Engineer: The target is a putative Se/S carrier protein-like domain-containing protein from Eubacteriales, and the binder is an antibody Fv with a heavy chain (HC) and a light chain (LC), each numbered sequentially from its first residue.

Target sequence: MKQSRMILCRSQSEALLLSRKLSACGIDARLARPPRSPKVRSCSWGLEIETQASDWAADCLADMPPDVWSWEDGG

Starting design, and the first reference: VH: EVQLVESGPALVKPTQTLTLTCSFSGFSLSTDGIRVSWIRQPPGKALEWLALIFINESNVYITYSSSLKTRLTISKDTSKSQVVLTMTNMDPVDTATYYCARIERDPVTRKLYIDLWGRGTLVTVSS VL: QPVLTQPPSASGTPGQRVTISCSGSSSNIGANTVSWYQQVPGTAPKLLIYGNNKRPSGVPDRFSGSKSATSASLAISGLQSEDEADYYCAARDDSFPFRWVFGGGTKLTVL

Predicted structure:
Amino acid sequence: MKQSRMILCRSQSEALLLSRKLSACGIDARLARPPRSPKVRSCSWGLEIETQASDWAADCLADMPPDVWSWEDGG
Amino acid sequence: EVQLVESGPALVKPTQTLTLTCSFSGFSLSTDGIRVSWIRQPPGKALEWLALIFINESNVYITYSSSLKTRLTISKDTSKSQVVLTMTNMDPVDTATYYCARIERDPVTRKLYIDLWGRGTLVTVSS
Amino acid sequence: QPVLTQPPSASGTPGQRVTISCSGSSSNIGANTVSWYQQVPGTAPKLLIYGNNKRPSGVPDRFSGSKSATSASLAISGLQSEDEADYYCAARDDSFPFRWVFGGGTKLTVL
Repeated sequence: MKQSRMILCRSQSEALLLSRKLSACGIDARLARPPRSPKVRSCSWGLEIETQASDWAADCLADMPPDVWSWEDGG
Repeated sequence: EVQLVESGPALVKPTQTLTLTCSFSGFSLSTDGIRVSWIRQPPGKALEWLALIFINESNVYITYSSSLKTRLTISKDTSKSQVVLTMTNMDPVDTATYYCARIERDPVTRKLYIDLWGRGTLVTVSS
Repeated sequence: QPVLTQPPSASGTPGQRVTISCSGSSSNIGANTVSWYQQVPGTAPKLLIYGNNKRPSGVPDRFSGSKSATSASLAISGLQSEDEADYYCAARDDSFPFRWVFGGGTKLTVL
């Protein structure tokens, strides 16, 4: 069982924006490069959060268009 | 099967604290996440959102209307089937029907919406 | 003042099509989906439309919704006397996490 989970963002600037939104909801997110995979674009960045905060994070980011972020593990 | 029932006093004096309870039924002891909002409607006026609580097995997350947040406290009690709203320093302008409501997330768009309302409870604030 | 603007009233005769507008801003309707609620006086609001244009089970297909830019519209075709109610639009507003904003409501009269 994983203790942390990654949100994939399209760019570093979007990851920083989403990190600030998550912080406003009380979620600590660590900026990181995602693991290499066929689904990860070269400009992608990640935000690591605690797995138990997944649903709250999704609610916190619900304002964002669906294509701005996704779960690295496929959701 | 899920029902929301508000309970609390019908009459409150100015400056007193209002305590309202939202009870769920048709919900198992499982730890599926629940989103509950409190919303009020003054007589003949528009709906006003007050607060939201998200509850899962390990965590509770809360947010408040910015204009009212110094007066509001939302919590769950020791039972996972109840949510409590407390509002301090009541004033006659706070006379309203108070609703609890369930919030769902659309799995396609990920957007939140209110899908189920309780029947409401009228609270009158009067000397 | 409600954050979303609706006409305070609308009317129609049985069988007609009526539309109710809802005007917001880039931070609410522009960024979020719109939901619509029917409130018969003395009762709780009932969900009619969510996700701009989706009907939950049990809502007749004569109710439809749409959104364009920062505005939304509820349409009621084949108007019936039981449609006489107040109608509210609602959306989240991204100026503050989880903030919900509502229209002032439209009182629909069936003549």

Analyst: Every structure and every binding change here is computed, not measured: a structure prediction model judges the interface of each variant.

Engineer: The first variant carries one substitution in CDR-L3, LC D94S. What does it do?

Analyst: It is predicted to boost binding, and it becomes the reference. LC Asp94 sits against target Asp63, two negative charges side by side. Ser94 makes a hydrogen bond to Asp63 instead. The likely gain is the end of that repulsion, with a small polar group in its place.

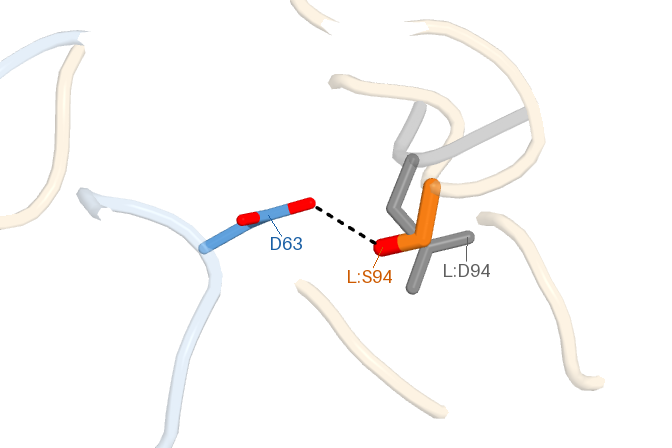
Close-up of LC D94S, with the old side chain in gray, the new one in orange and target Asp63 in blue. In every panel, a dashed line is a polar contact in that particular model; the text follows the consensus of the predictions, so the two can differ.

Engineer: Next is HC T31V, in CDR-H1. Does swapping a hydroxyl for a methyl group matter there?

Analyst: It is predicted to be harmless, neither helping nor hurting, so the reference stays. Neither Thr31 nor Val31 holds a steady contact with the target, which probably explains the indifference.

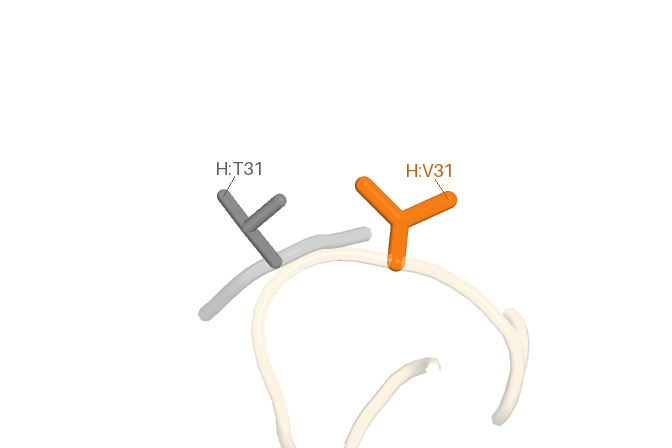
Close-up of HC T31V, with the old binder laid onto the new pose and no target residue close enough to be drawn.

Engineer: In CDR-H2, HC F54L replaces an aromatic ring with a smaller aliphatic side chain. How does that fare?

Analyst: The modelled interaction gets stronger, and this variant is the new reference. Both Phe54 and Leu54 pack against target Asp55 and Trp56. Elsewhere, HC Tyr61 gains a hydrogen bond to the backbone of target Gln52, while HC Arg105 loses one to the backbone of Asp55. Leucine's smaller size may suit the spot better, but the contacts alone don't settle it.

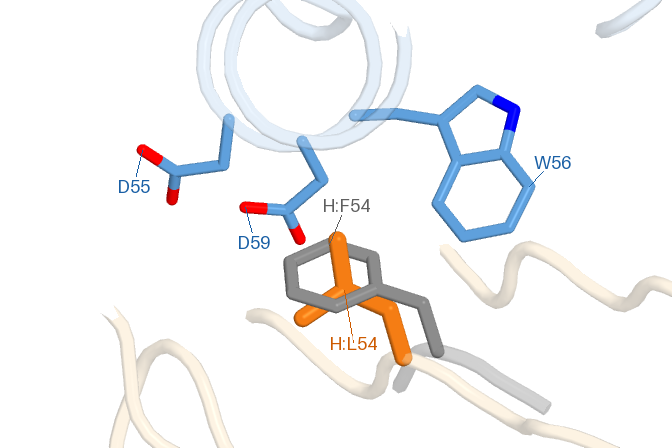
Close-up of HC F54L beside target residues Asp55, Trp56 and Asp59.

Engineer: HC R110G, in CDR-H3, removes a whole side chain. What follows?

Analyst: Binding is predicted to diminish, so the reference is unchanged. Arg110 lies against target Trp69 and hydrogen-bonds to the backbone of Pro66 and Trp69. Gly110 has no side chain to do either and only grazes Ala62. HC Leu112 also loses its packing on Ala62, although Arg105 regains its bond to the Asp55 backbone. Losing the long, polar arginine is the probable cost.

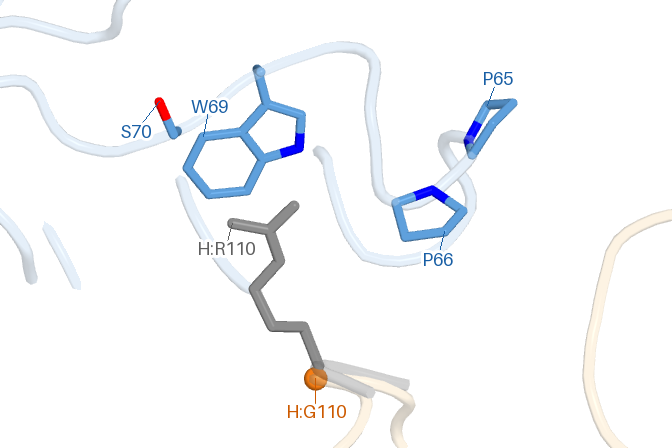
Close-up of HC R110G beside target residues Pro65, Pro66, Trp69 and Ser70.

Engineer: Now three substitutions together: HC N59Q and HC Y61N in CDR-H2, and LC R99V in CDR-L3.

Analyst: Taken together, they leave predicted binding about where it was, and the reference stands. Gln59 packs on target Gln52, which Asn59 only brushes. Asn61 keeps Tyr61's packing on Trp56 but gives up its contact with Ala53 and its hydrogen bond to the Gln52 backbone. LC residue 99 has no steady contact before or after. Gains and losses may cancel, but this variant can't separate them.

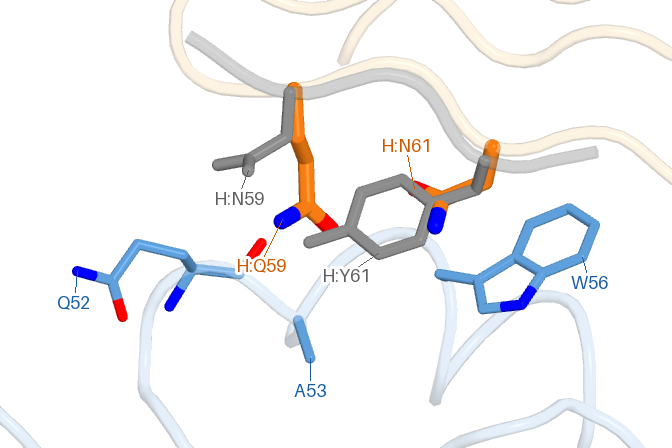
Close-up of HC Y61N and HC N59Q beside target residues Gln52, Ala53 and Trp56.

Engineer: What about HC N59Q by itself?

Analyst: It too is predicted to be harmless, with no real change, and is not carried forward. The longer Gln59 again packs on target Gln52, and HC Arg105 picks up a hydrogen bond to the Asp55 backbone. The added contact brings no predicted gain in binding, perhaps because Gln52 is a minor partner.

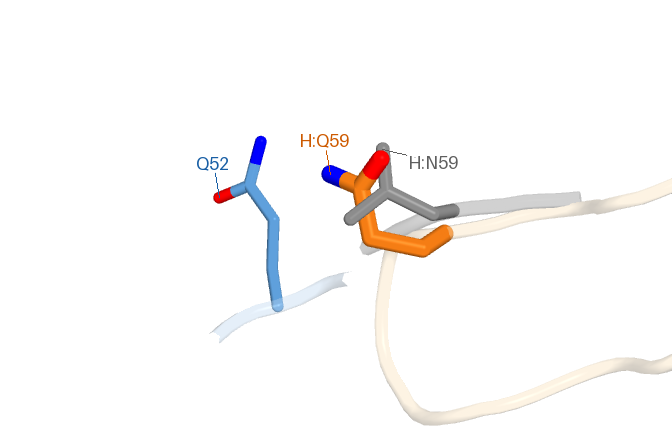
Close-up of HC N59Q beside target Gln52.

Engineer: HC K111N, in CDR-H3, trades a long positive side chain for a short neutral one. Does the model mind?

Analyst: Hardly: the modelled interaction is essentially unchanged, and the reference keeps Lys111. That lysine hydrogen-bonds to the backbone of target Ala62 and Met64; Asn111 retains only the bond to Ala62. Asparagine is still polar, which may be enough at this position.

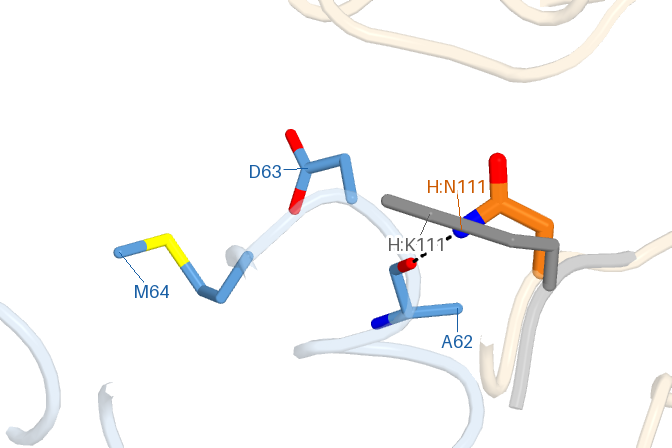
Close-up of HC K111N beside target residues Ala62, Asp63 and Met64.

Engineer: Another set of three: HC Y61N in CDR-H2, with LC F96L and LC F98W in CDR-L3.

Analyst: Together they are predicted to be helpful, and the trio becomes the reference. LC Trp98 covers the same target residues as Phe98 did: Cys25, Trp56, Asp59 and Cys60. HC Asn61 still packs on Trp56, without Tyr61's reach to Gln52 and Ala53. LC residue 96 has no steady contact either way, and LC Pro97 loses its packing on Cys25. Tryptophan's larger aromatic surface is a plausible contributor, but nothing isolates it from the other two.

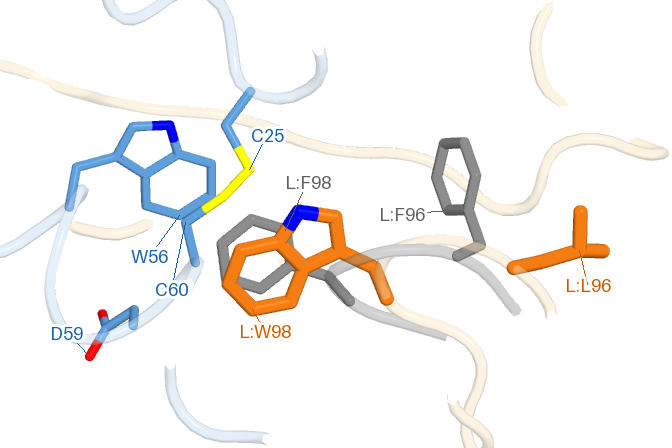
Close-up of LC F98W and LC F96L beside target residues Cys25, Trp56, Asp59 and Cys60.

Engineer: LC A31S puts a hydroxyl into CDR-L1. Any effect?

Analyst: None to speak of; it is predicted to be harmless, and the reference stays. Ala31 and Ser31 both only skim target Asp63, so a small change in polarity probably has little to act on.

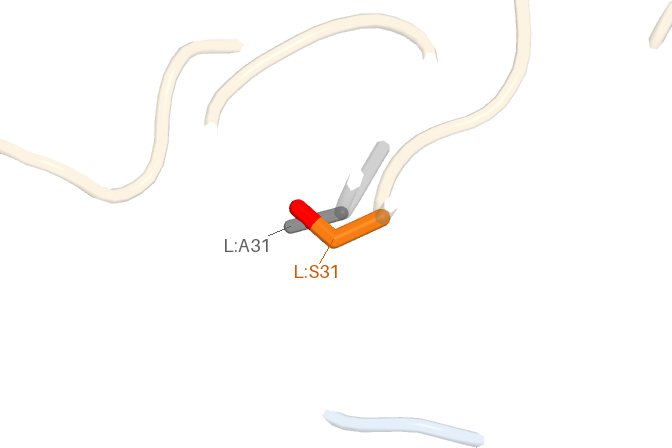
Close-up of LC A31S, with no target residue close enough to be drawn.

Engineer: HC R110G again, this time on the current reference. Is the answer the same?

Analyst: It is: the modelled interaction gets weaker, and Arg110 is kept. The arginine packs on target Trp69 and hydrogen-bonds to its backbone, whereas Gly110 merely grazes Ala62. The same loss on two backgrounds suggests that this side chain matters in its own right.

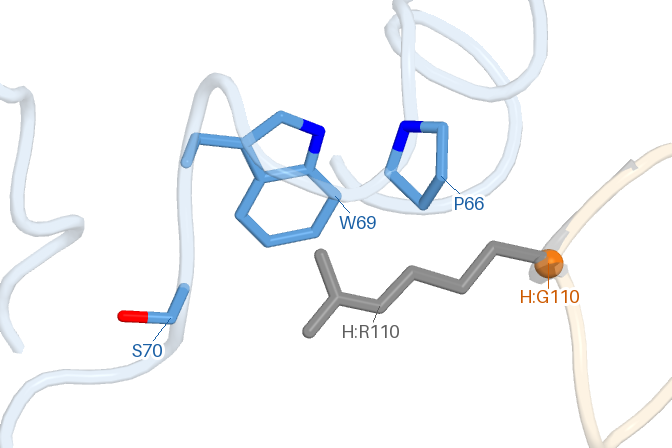
Close-up of HC R110G beside target residues Pro66, Trp69 and Ser70.

Engineer: Three at once: HC L54D in CDR-H2, HC R110S in CDR-H3 and LC R92K in CDR-L3.

Analyst: The combination is predicted to be severely harmful, and the reference stands. The model finds no placement it trusts, so there are no new contacts to read. Before the change, Leu54 packs on target Asp55 and Trp56, Arg110 holds Trp69, and LC Arg92 just grazes Ala62. An aspartate at 54 would bring negative charge towards Asp55, a likely problem, but the blame can't be divided.

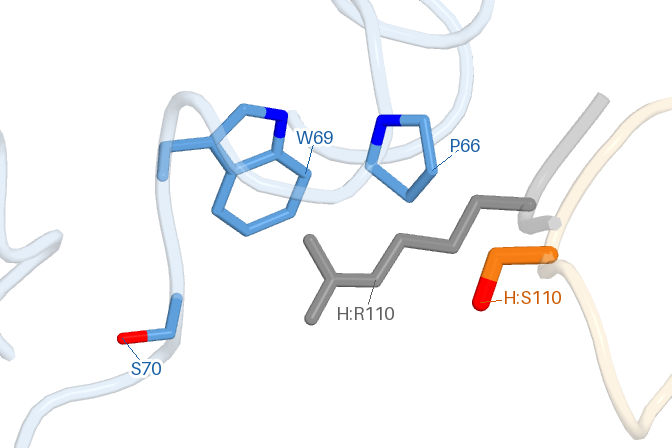
Close-up of HC R110S, with the variant laid onto the earlier design's pose, beside target residues Pro66, Trp69 and Ser70.

Engineer: HC R35S, in CDR-H1, exchanges a charged side chain for a small neutral one. What happens?

Analyst: Predicted binding drops sharply, and Arg35 stays in the reference. It packs on target Asp59 and forms a salt bridge with it. Serine carries no charge to pair with that aspartate, the probable reason the model loses a reliable pose.

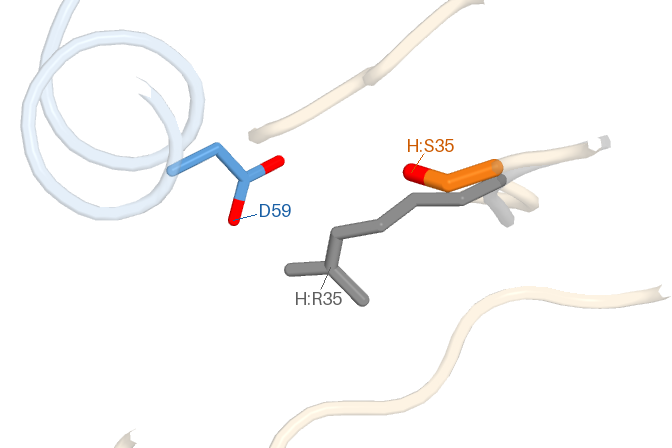
Close-up of HC R35S, with the variant laid onto the earlier design's pose, beside target Asp59.

Engineer: Next, HC D32T in CDR-H1 with HC R110D and HC L112Q in CDR-H3.

Analyst: This trio greatly weakens the modelled interaction, and none of it is kept. Asp32 sits near target Asp55, like charge to like; Arg110 packs on Trp69; Leu112 packs on Asp59 and Ala62. No dependable pose remains. Relieving the charge clash at 32 evidently doesn't rescue the set, and losing both CDR-H3 side chains may be what hurts, though their shares are unknown.

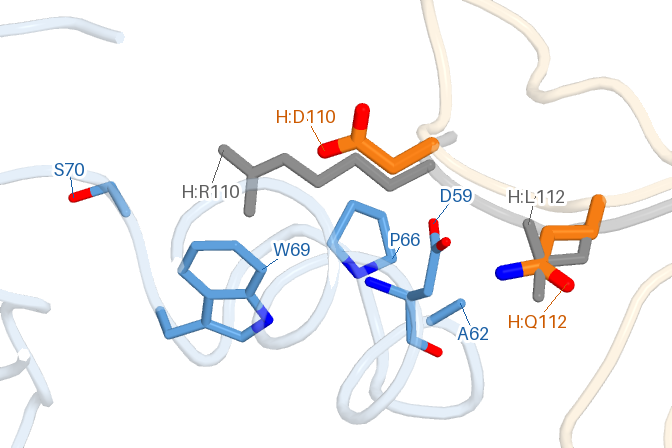
Close-up of HC R110D and HC L112Q, with the variant laid onto the earlier design's pose, beside target residues Asp59, Ala62, Pro66, Trp69 and Ser70.

Engineer: HC L112Y changes that leucine alone, to a bulky aromatic. Does the site take it?

Analyst: No, it is predicted to be strongly harmful, so Leu112 remains. Leucine's packing on target Asp59 and Ala62 is not replaced by any contact the model can place with confidence. Tyrosine is probably too large for the space leucine fills.

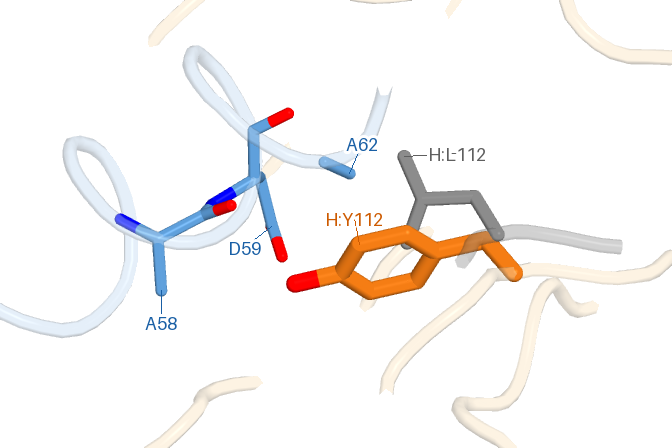
Close-up of HC L112Y, with the variant laid onto the earlier design's pose, beside target residues Ala58, Asp59 and Ala62.

Engineer: Back to CDR-H1 with HC T31S. Does it register?

Analyst: Predicted binding holds level, and the reference doesn't change. Thr31 only skims target Asp55 and Ser31 has no steady contact, so there is probably little to lose.

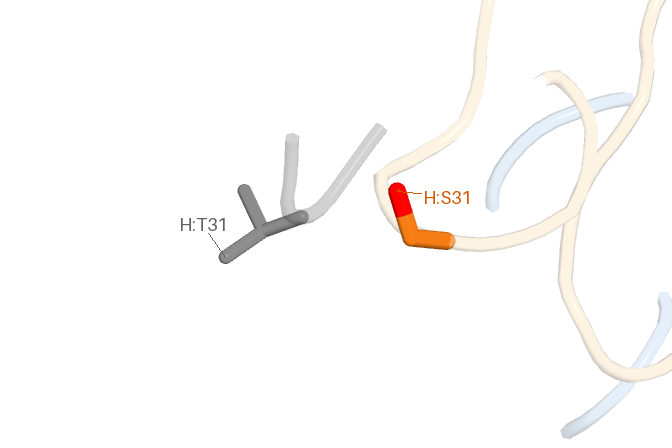
Close-up of HC T31S, with the old binder laid onto the new pose and no target residue close enough to be drawn.

Engineer: HC R105H, in CDR-H3, swaps one basic residue for another. Is histidine an adequate stand-in?

Analyst: Not by this prediction, which has binding falling steeply; Arg105 stays. It packs on target Ala58 and makes a salt bridge with Asp59. Histidine is shorter and usually mostly uncharged at neutral pH, so it probably can't supply the same pairing. No confident pose replaces the old one.

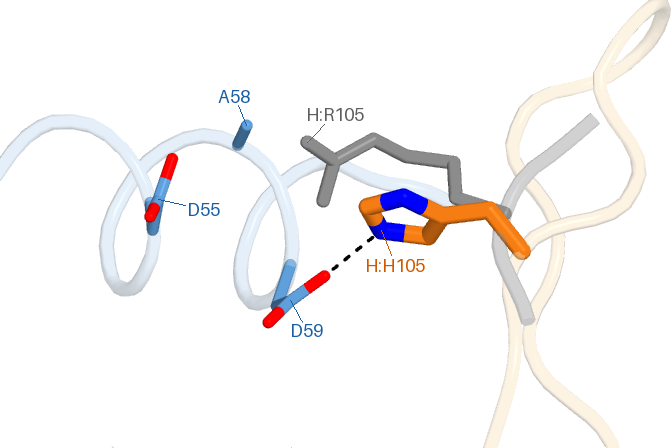
Close-up of HC R105H beside target residues Asp55, Ala58 and Asp59.

Engineer: HC L54I keeps CDR-H2 position 54 aliphatic and the same size. How is it judged?

Analyst: It is predicted to be badly harmful, and Leu54 is retained. Leucine packs on target Asp55 and Trp56; with isoleucine the model has no pose it trusts. The two differ only in where the side chain branches, so shape may matter here, but the contacts don't explain so large a drop.

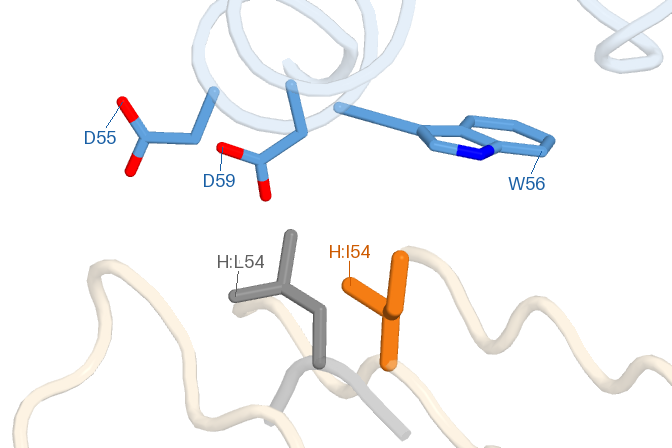
Close-up of HC L54I beside target residues Asp55, Trp56 and Asp59.

Engineer: And HC S58A, also in CDR-H2?

Analyst: Harmless, by prediction: binding stays about level and the reference is unchanged. Ser58 lightly touches target Gln52, while Ala58 packs on it. As with N59Q, extra contact with Gln52 brings no visible gain.

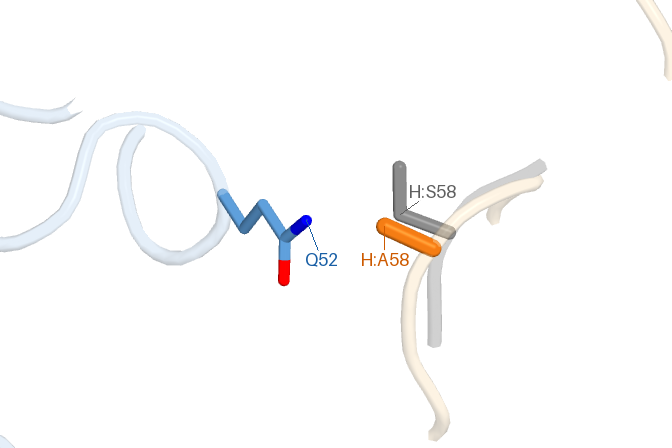
Close-up of HC S58A beside target Gln52.

Engineer: Which design ends up best?

Analyst: The reference set by HC Y61N, LC F96L and LC F98W, which also carries LC D94S and HC F54L. It is predicted to bind far better than the starting design, though its modelled interface is only moderately confident.

Final design: VH: EVQLVESGPALVKPTQTLTLTCSFSGFSLSTDGIRVSWIRQPPGKALEWLALILINESNVNITYSSSLKTRLTISKDTSKSQVVLTMTNMDPVDTATYYCARIERDPVTRKLYIDLWGRGTLVTVSS VL: QPVLTQPPSASGTPGQRVTISCSGSSSNIGANTVSWYQQVPGTAPKLLIYGNNKRPSGVPDRFSGSKSATSASLAISGLQSEDEADYYCAARDSSLPWRWVFGGGTKLTVL

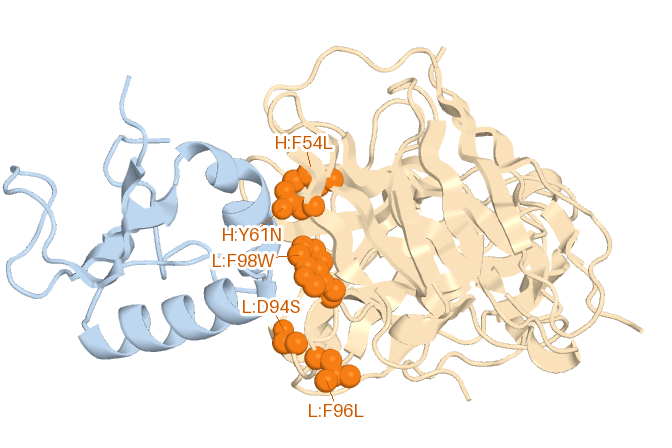
The whole final complex, with the target in pale blue, the binder in pale orange and the side chains that differ from the start as orange spheres.

Engineer: So what does this target want from a binder?

Analyst: The predictions favor positive charge facing the target's acidic helix. HC Arg35 and Arg105 both pair with Asp59, and neither serine at 35 nor histidine at 105 is tolerated. Beside them, HC 112 wants leucine: tyrosine alone fails badly, and glutamine fails in a combination.

Around target Trp56, the predictions favor leucine at HC 54, over phenylalanine and far over isoleucine; aspartate appears only in a failed trio. HC Asn61 and LC Trp98 also pack on Trp56, but they arrive together, so their separate worth is open. At HC 110, arginine is favored for its hold on Trp69, since glycine is twice predicted to weaken binding.

Near target Asp63, it pays to avoid a negative charge at LC 94, where serine does better, although its hydrogen bond is not among the final design's main contacts. HC 31, 58, 59 and 111 and LC 31 look forgiving of the changes tried, so they offer room for other needs but little predicted gain.